Shaping an antibody against a HIT-like protein

A lysine at the end of a helix stands out in this site: the starting antibody meets its charge with acidic side chains and its backbone with a hydrogen bond. It belongs to the target, the cell-cycle regulation HIT-like protein of Candidatus Kinetoplastibacterium.

Target sequence: MNDDCIFCKIIKKDLPAKIVFEDKEFIVFCDKNPIAKLHLLLVTRTHIESLQNISNNDSEWLGRMISIIPKLAIDNGCKDGFRIVSNAGINSGQEVPHLHFHILGGRDLHRKML

Starting antibody variable domains: VH: QVQLVQSGAEVKKPGSSVKVSCKASGYTISGYLIHWVRQAPGQGLEWIGYIAAIDGDTEYNQKFKDKATITADESTNTAYMELSSLRSEDTAVYYCARLSIDESYWGQGTLVTVSS VL: DIQMTQSPSTLSASVGDRVTITCSASSSVSLVHWYQQKPGKAPKLLIYTTDDLQSGVPARFSGSGSGTEFTLTISSLQPDDFATYYCHQYDASPTTFGQGTKVEVK

The two are predicted to dock like this:
Amino acid sequence: MNDDCIFCKIIKKDLPAKIVFEDKEFIVFCDKNPIAKLHLLLVTRTHIESLQNISNNDSEWLGRMISIIPKLAIDNGCKDGFRIVSNAGINSGQEVPHLHFHILGGRDLHRKML
Amino acid sequence: QVQLVQSGAEVKKPGSSVKVSCKASGYTISGYLIHWVRQAPGQGLEWIGYIAAIDGDTEYNQKFKDKATITADESTNTAYMELSSLRSEDTAVYYCARLSIDESYWGQGTLVTVSS
Amino acid sequence: DIQMTQSPSTLSASVGDRVTITCSASSSVSLVHWYQQKPGKAPKLLIYTTDDLQSGVPARFSGSGSGTEFTLTISSLQPDDFATYYCHQYDASPTTFGQGTKVEVK
Repeated sequence: MNDDCIFCKIIKKDLPAKIVFEDKEFIVFCDKNPIAKLHLLLVTRTHIESLQNISNNDSEWLGRMISIIPKLAIDNGCKDGFRIVSNAGINSGQEVPHLHFHILGGRDLHRKML
Repeated sequence: QVQLVQSGAEVKKPGSSVKVSCKASGYTISGYLIHWVRQAPGQGLEWIGYIAAIDGDTEYNQKFKDKATITADESTNTAYMELSSLRSEDTAVYYCARLSIDESYWGQGTLVTVSS
Repeated sequence: DIQMTQSPSTLSASVGDRVTITCSASSSVSLVHWYQQKPGKAPKLLIYTTDDLQSGVPARFSGSGSGTEFTLTISSLQPDDFATYYCHQYDASPTTFGQGTKVEVK
């Protein structure tokens, strides 16, 4: 845990968040400033700065992390599609240096980002 | 060392109000939630609400929304809970607490007795 | 609101007994926490996130469970363990405690 990290504080329940799902490895909560009808943050409970900091040894828990996303999106009204984004490092626009995936969905989601 | 020290016991008449203080030491309250929990005599623990001291944002158990007002003063590192329109069933020990997922720190409790 | 219901409400036991306390949630919760409280004292965190022991908590305490059913077990009751125990969910607002289980001398 990192006391200077806002996500670590949310994980510890030291700061509030609207939590949608959590277990011993991950926590999912609503983004405070959503850019889509569904905007969730899937966050590692362990403080890991980004995908830049993982290796082949992390494949099992990364698989578990990704496997949560379809059910979360479908259960929250996005059965017809959703987008996953992870910003890794400052050049990607990562603002919180704690590994997370944005889960985005809804009718107002721009269909083409690429 | 994290410590929460509450104000002393109060005896109040029905219809009055009381303000309980909770002074923190060993950390700065601005980075954490301060919870209030009550325990009526011989009863269990009941969550009242919290304040996020950094921005003054509060959340209340619906049961206590019209009874309790939680505030904080960063300059004195102190949280407060005011109970209004006191009735005999408000007689309880009131705790302030920092409830992190993997640690908890509790004040010593403040007995508020409401009697005519 | 998620209601946490403990069983039993009171438990009479002797030193050396295995003690099991259950906590049932009115809807599914991911994680449950356990507190110990002695008369005249504030609650003390024993177990967090279902099965992780707080620092300084003896190994005779353990937690388990998932979904709506959770347990606290004391493998061999000691004199210091006579107290009231509360389960606690912090998944949903309002955060709620069970009504308590008093463990007392037989």

Every structure and every shift in binding described here is computed, and none has been checked by experiment. Numbering runs sequentially along each chain rather than following an antibody scheme. Each mutant is made from, and compared with, the baseline, meaning the best design so far.

1. Proline goes in place of heavy-chain Tyr32, which rests against target Asp14, and methionine in place of heavy-chain Leu99, which grazes target Lys12 and Lys13. The modelled interface deteriorates sharply. No reliable pose emerges; proline may distort the loop, but the two substitutions cannot be judged separately.

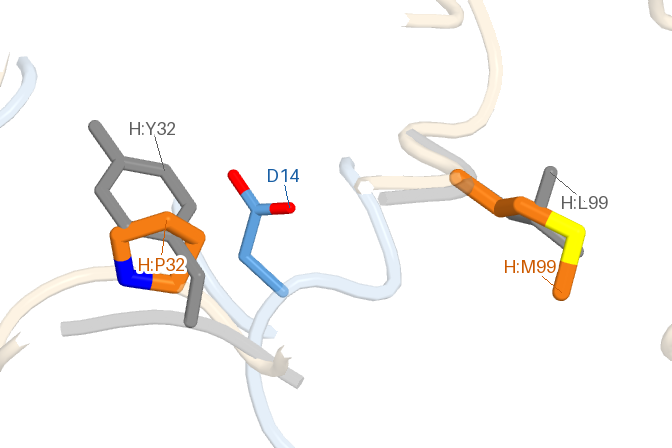
Proline in place of heavy-chain Tyr32 and methionine in place of heavy-chain Leu99, with old side chains gray, new ones orange and target Asp14 blue. In every panel, a dashed line is a polar contact in that particular model; a bond that most other predictions lack is treated as absent in the text.

2. This mutant has glutamine in place of heavy-chain Gly31, which brushes target Lys9, Asp14 and Leu15, and isoleucine in place of heavy-chain Leu33, which touches target Leu15 and Pro16 and shares a backbone hydrogen bond with Asp14. The modelled interface is essentially unchanged, and neither substitution is kept. Glutamine stays peripheral, and isoleucine preserves leucine's contacts. Added packing against target Asp14 and a salt bridge from heavy-chain Asp55 to target Lys32 bring no evident benefit.

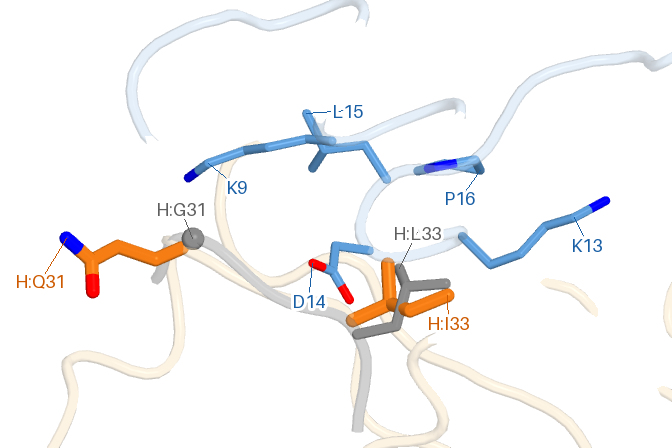
Isoleucine in place of heavy-chain Leu33 and glutamine in place of heavy-chain Gly31, with target Lys9, Asp14 and Pro16.

3. Tyrosine comes in place of heavy-chain Ser100, which hydrogen-bonds to target Asp14, and serine in place of light-chain Asp52, a salt-bridge partner of target Lys24. A large deterioration of the modelled interface follows. The antibody cannot be placed with confidence, possibly because the ring crowds a space suited to serine.

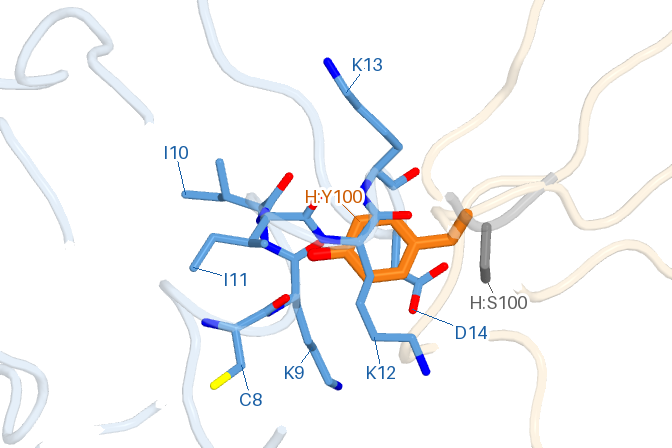
Tyrosine in place of heavy-chain Ser100, overlaid on the baseline pose, with target Cys8 through Asp14.

4. Here isoleucine stands in place of heavy-chain Ala52, which touches target Pro16, and arginine in place of light-chain Ser30, which lies against target Glu22 and hydrogen-bonds to its backbone. The modelled interface deteriorates greatly, leaving no dependable structure. Either larger side chain might be too bulky.

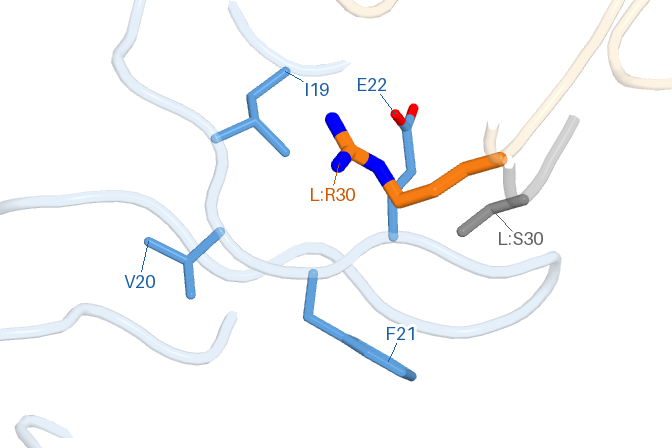
Arginine in place of light-chain Ser30, with target Ile19 through Glu22.

5. Phenylalanine in place of heavy-chain Ser100, the partner of target Asp14, accompanies arginine in place of heavy-chain Ile101, which contacts target Lys12 and Lys13 and pairs backbones with the former. The modelled interface deteriorates severely. No trustworthy pose is found; crowding by the ring and repulsion between arginine and the lysines are both plausible.

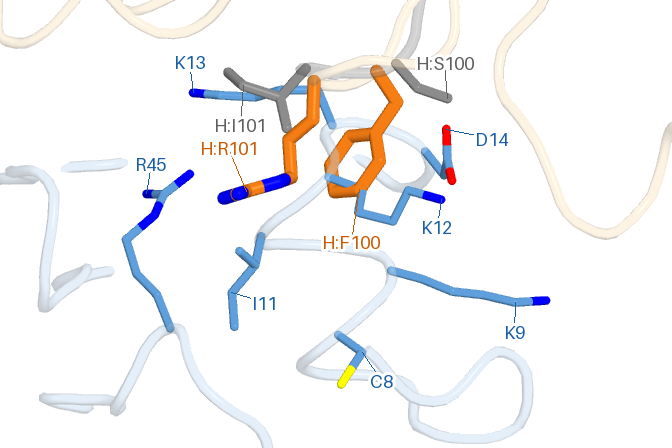
Arginine in place of heavy-chain Ile101 and phenylalanine in place of heavy-chain Ser100, overlaid on the baseline pose, with target Lys12 through Asp14.

6. Tryptophan goes in place of heavy-chain Glu103 and leucine in place of light-chain Asp51, acids that pair with target Lys12 and Lys24 respectively. The result is a steep deterioration of the modelled interface, with the pose uncertain. Hydrophobic side chains probably make poor partners for these charges.

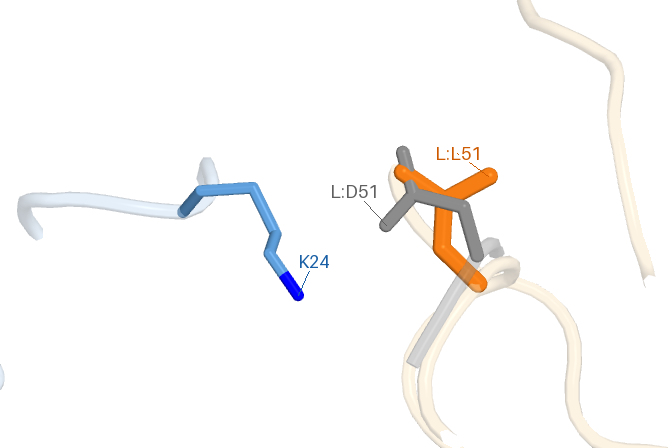
Leucine in place of light-chain Asp51, with target Lys24.

7. The sole substitution is arginine in place of light-chain Asp91, which sits near the similarly charged target Glu22. The modelled interface improves, and this mutant becomes the baseline. Arginine hydrogen-bonds to the backbone of target Ile19 and Val20 and leans on the latter, while light-chain Ser30 loses its packing against target Glu22. Relief of repulsion and the new contacts probably both help.

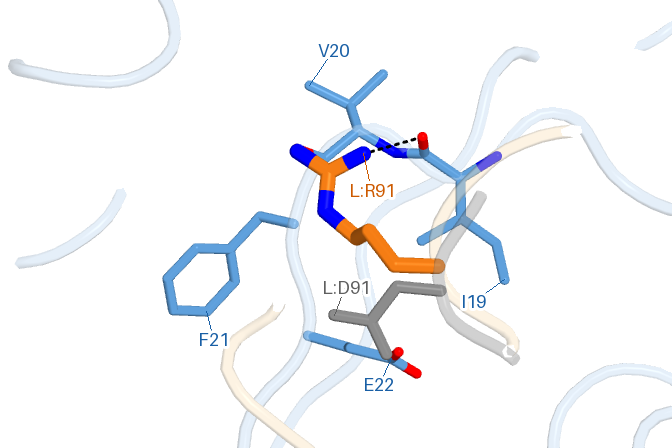
Arginine in place of light-chain Asp91, with target Ile19 through Glu22.

8. Glutamine appears in place of heavy-chain Asp102, salt-bridged to target Lys12, and tyrosine in place of light-chain Asp52, salt-bridged to target Lys24. The modelled interface deteriorates drastically. With no convincing pose to inspect, removing a countercharge from both lysines at once is only a likely explanation.

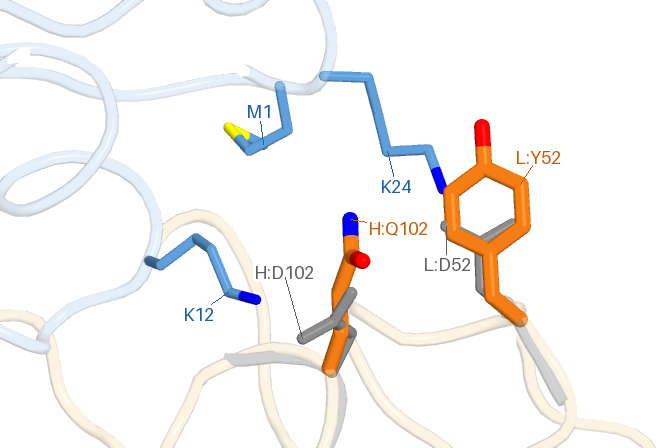
Glutamine in place of heavy-chain Asp102 and tyrosine in place of light-chain Asp52, overlaid on the baseline pose, with target Lys12 and Lys24.

9. This mutant carries glutamine in place of heavy-chain Gly31, whose backbone now hydrogen-bonds to target Lys9, and glutamate in place of light-chain Asp52, which pairs with target Lys24. The modelled interface deteriorates. The salt bridge survives, while glutamine loses the hydrogen bond and merely skims target Asp14. That loss or the longer acid could contribute, but the contacts do not settle it.

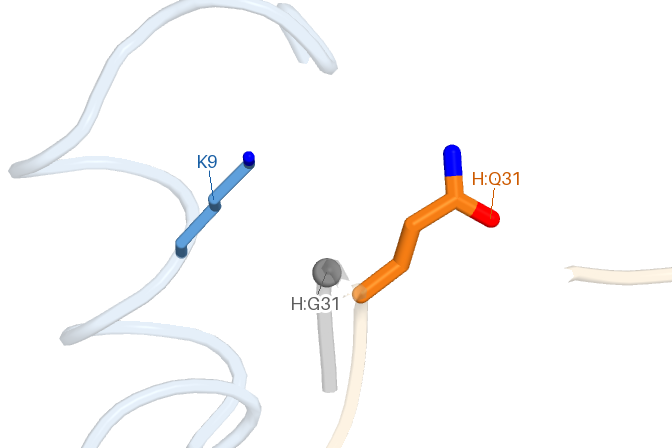
Glutamine in place of heavy-chain Gly31, with target Lys9.

10. Arginine enters in place of heavy-chain Tyr32, which lies against target Asp14, and threonine in place of light-chain Ser30, now only brushing target Glu22. The modelled interface deteriorates by a wide margin. Lacking a reliable pose, the cause is unclear; a nearby acid evidently does not guarantee a gain from adding arginine.

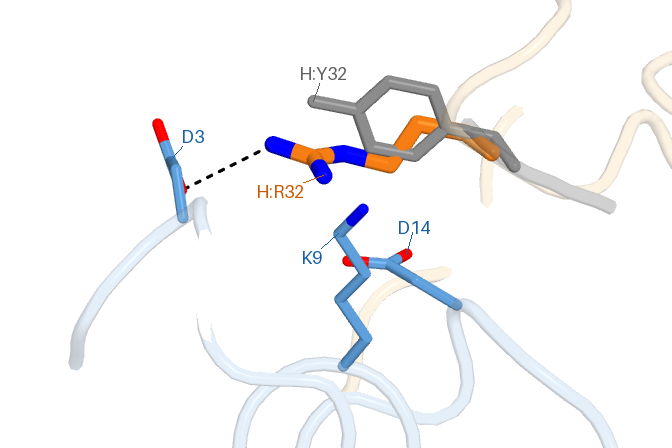
Arginine in place of heavy-chain Tyr32, with target Asp3, Lys9 and Asp14.

11. The sole substitution is phenylalanine in place of heavy-chain Ile101, which nestles against target Lys12 and Lys13 and pairs backbones with the former. The modelled interface deteriorates sharply, and the pose becomes uncertain. Since both residues are hydrophobic, size or shape is the likely problem.

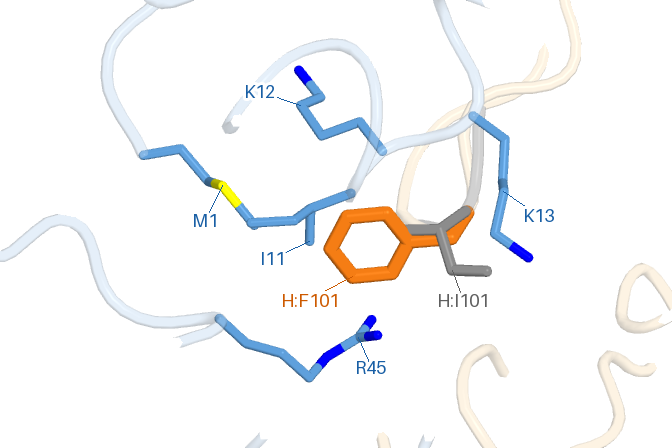
Phenylalanine in place of heavy-chain Ile101, with target Lys12, Lys13 and Arg45.

12. Glutamate goes in place of heavy-chain Gly31, whose backbone bonds to target Lys9, and asparagine in place of light-chain Tyr90, which meets target Lys13 through packing and a backbone hydrogen bond. The modelled interface improves, so both carry forward. Asparagine keeps only the hydrogen bond, and glutamate just grazes target Asp14, leaving the gain unexplained by contacts. Extra negative charge may suit this lysine-rich stretch, and the bond to target Lys9 appears dispensable.

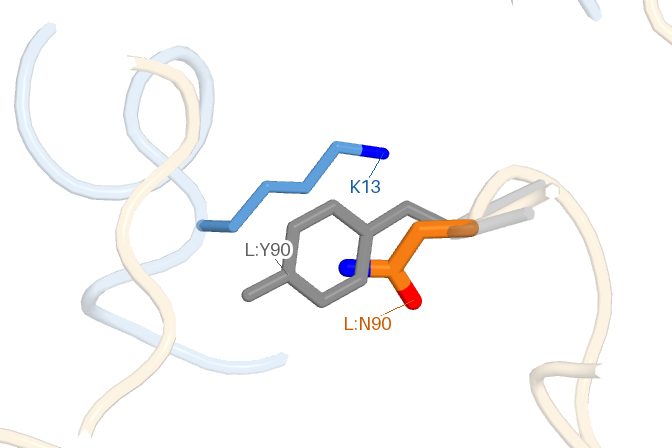
Asparagine in place of light-chain Tyr90, with target Lys13.

13. Phenylalanine comes in place of light-chain Arg91, which now touches target Ile19 and Glu22 and bonds to the backbone of Ile19 and Val20, and tryptophan in place of light-chain Thr95, which has no consistent contact. An improvement in the modelled interface makes this the baseline. Phenylalanine spreads across target Ile19, Val20, Phe21 and Glu22, tryptophan brushes target Lys13, and light-chain Asn90 settles against that lysine. Covering a largely hydrophobic patch probably helps, though the substitutions are not tested apart.

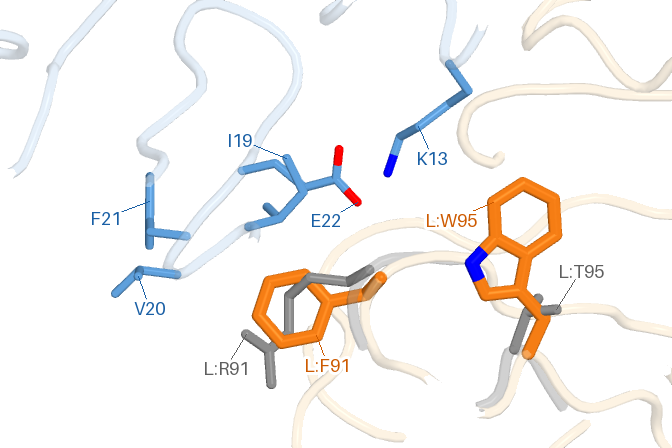
Phenylalanine in place of light-chain Arg91 and tryptophan in place of light-chain Thr95, with target Lys13 and Ile19 through Glu22.

14. Glutamate stands in place of heavy-chain Asp57, which makes no lasting target contact. The modelled interface holds level, so the baseline stays. The longer acid reaches target Pro16 and salt-bridges to target Lys32, and heavy-chain Ala52 regains contact with the proline. Perhaps the cost of shedding water offsets the new ion pair.

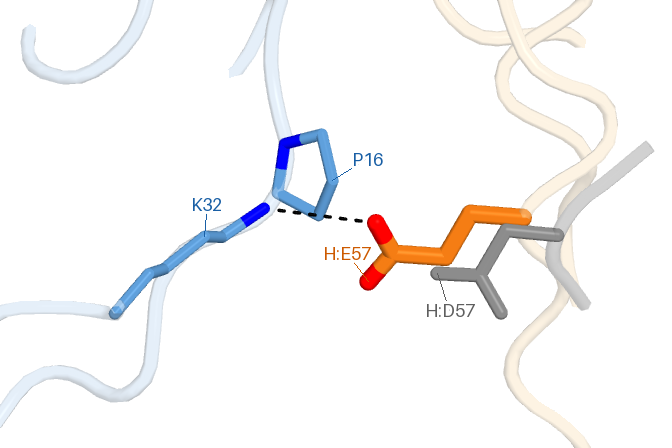
Glutamate in place of heavy-chain Asp57, with target Pro16 and Lys32.

15. Aspartate in place of heavy-chain Leu99, which lightly touches target Lys12 and Lys13, joins tryptophan in place of heavy-chain Ser100, hydrogen-bonded to target Asp14. The modelled interface deteriorates greatly, with no credible pose. Every aromatic replacement of this serine has fared alike, suggesting limited room, although each came with another substitution.

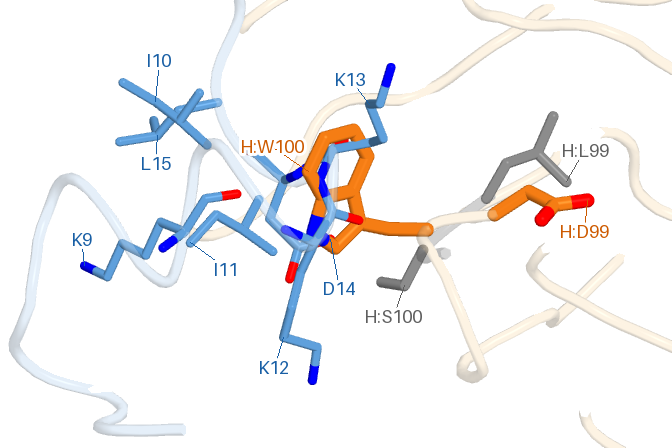
Tryptophan in place of heavy-chain Ser100 and aspartate in place of heavy-chain Leu99, overlaid on the baseline pose, with target Lys9 through Leu15.

16. Threonine goes in place of heavy-chain Ile101, which holds target Lys12 by packing and backbone pairing, and aspartate in place of light-chain Phe91, which covers target Ile19 through Glu22. The modelled interface deteriorates severely. Threonine keeps isoleucine's contacts and adds a hydrogen bond. Aspartate is the likelier cause, since it gives up the ring's packing and returns negative charge beside target Glu22.

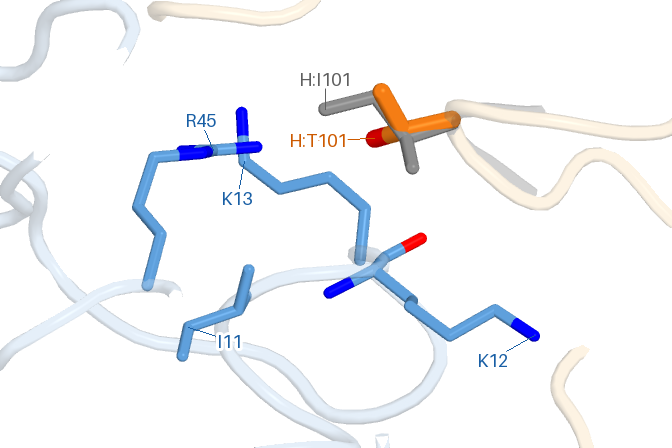
Threonine in place of heavy-chain Ile101, with target Lys12, Lys13 and Arg45.

17. This mutant has serine in place of heavy-chain Tyr32, which rests on target Asp14, and leucine in place of light-chain Phe91, which spans target Ile19 through Glu22. The modelled interface deteriorates. Serine still touches target Asp14, but leucine misses target Val20; heavy-chain Asp102 also loses its salt bridge and light-chain Ser30 its hydrogen bond. These losses seem to outweigh fresh packing around target Leu15 and Pro16.

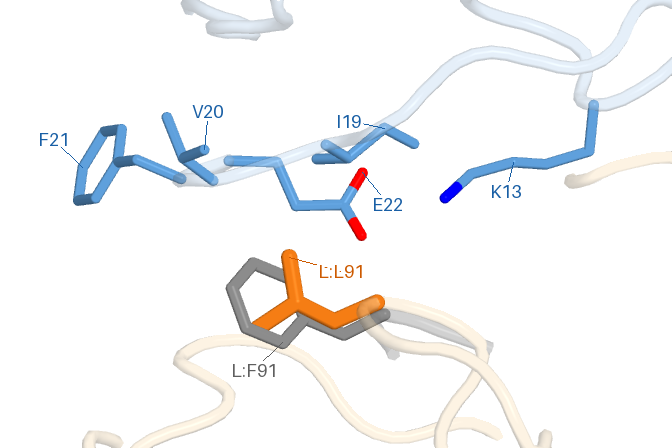
Leucine in place of light-chain Phe91, with target Lys13 and Ile19 through Glu22.

18. Arginine enters in place of heavy-chain Tyr50, which lies against target Pro16, and proline in place of light-chain Asp52, salt-bridged to target Lys24. The modelled interface fares about the same, and neither is kept. Arginine maintains the packing, while target Lys24 loses that salt bridge and a hydrogen bond from light-chain Thr49. Either these contacts are expendable or arginine compensates.

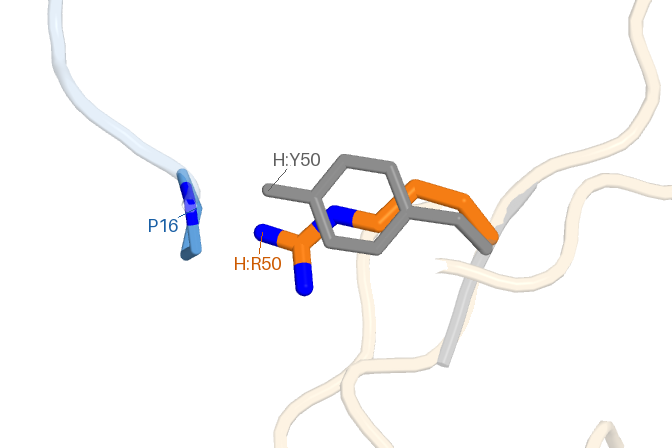
Arginine in place of heavy-chain Tyr50, with target Pro16.

The best design is mutant 13, whose modelled interface improves greatly on the start. It has glutamate in place of heavy-chain Gly31, and asparagine, phenylalanine and tryptophan in place of light-chain Tyr90, Asp91 and Thr95 respectively.

Final sequence: VH: QVQLVQSGAEVKKPGSSVKVSCKASGYTISEYLIHWVRQAPGQGLEWIGYIAAIDGDTEYNQKFKDKATITADESTNTAYMELSSLRSEDTAVYYCARLSIDESYWGQGTLVTVSS VL: DIQMTQSPSTLSASVGDRVTITCSASSSVSLVHWYQQKPGKAPKLLIYTTDDLQSGVPARFSGSGSGTEFTLTISSLQPDDFATYYCHQNFASPWTFGQGTKVEVK

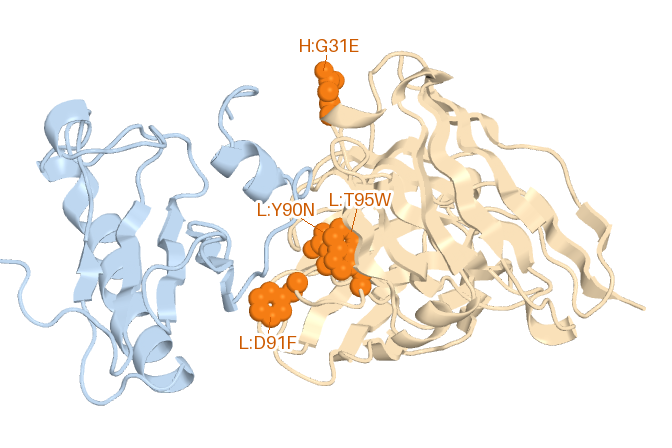
The final complex, with the target pale blue, the antibody pale orange and side chains that differ from the start as orange spheres.

Against this target, the predictions favor an aromatic ring at light-chain position 91, laid over target Ile19 through Glu22. They also favor a closely fitted heavy-chain loop: small, polar Ser100 for target Asp14, with branched, hydrophobic heavy-chain Ile101 and acidic heavy-chain Asp102 for target Lys12. Light-chain Asp51 and Asp52 complement target Lys24, though the second acid may be replaceable. Around these, heavy-chain Tyr32 and Tyr50 rest on target Asp14 and Pro16, while light-chain Ser30 and Asn90 engage target Glu22 and Lys13.

The predictions most directly disfavor aspartate at light-chain position 91 and phenylalanine at heavy-chain position 101. With less certainty, because the evidence comes from paired substitutions, they also disfavor bulky rings at heavy-chain position 100, replacing heavy-chain Tyr32, and taking acidic partners from target Lys12 and Lys24 together.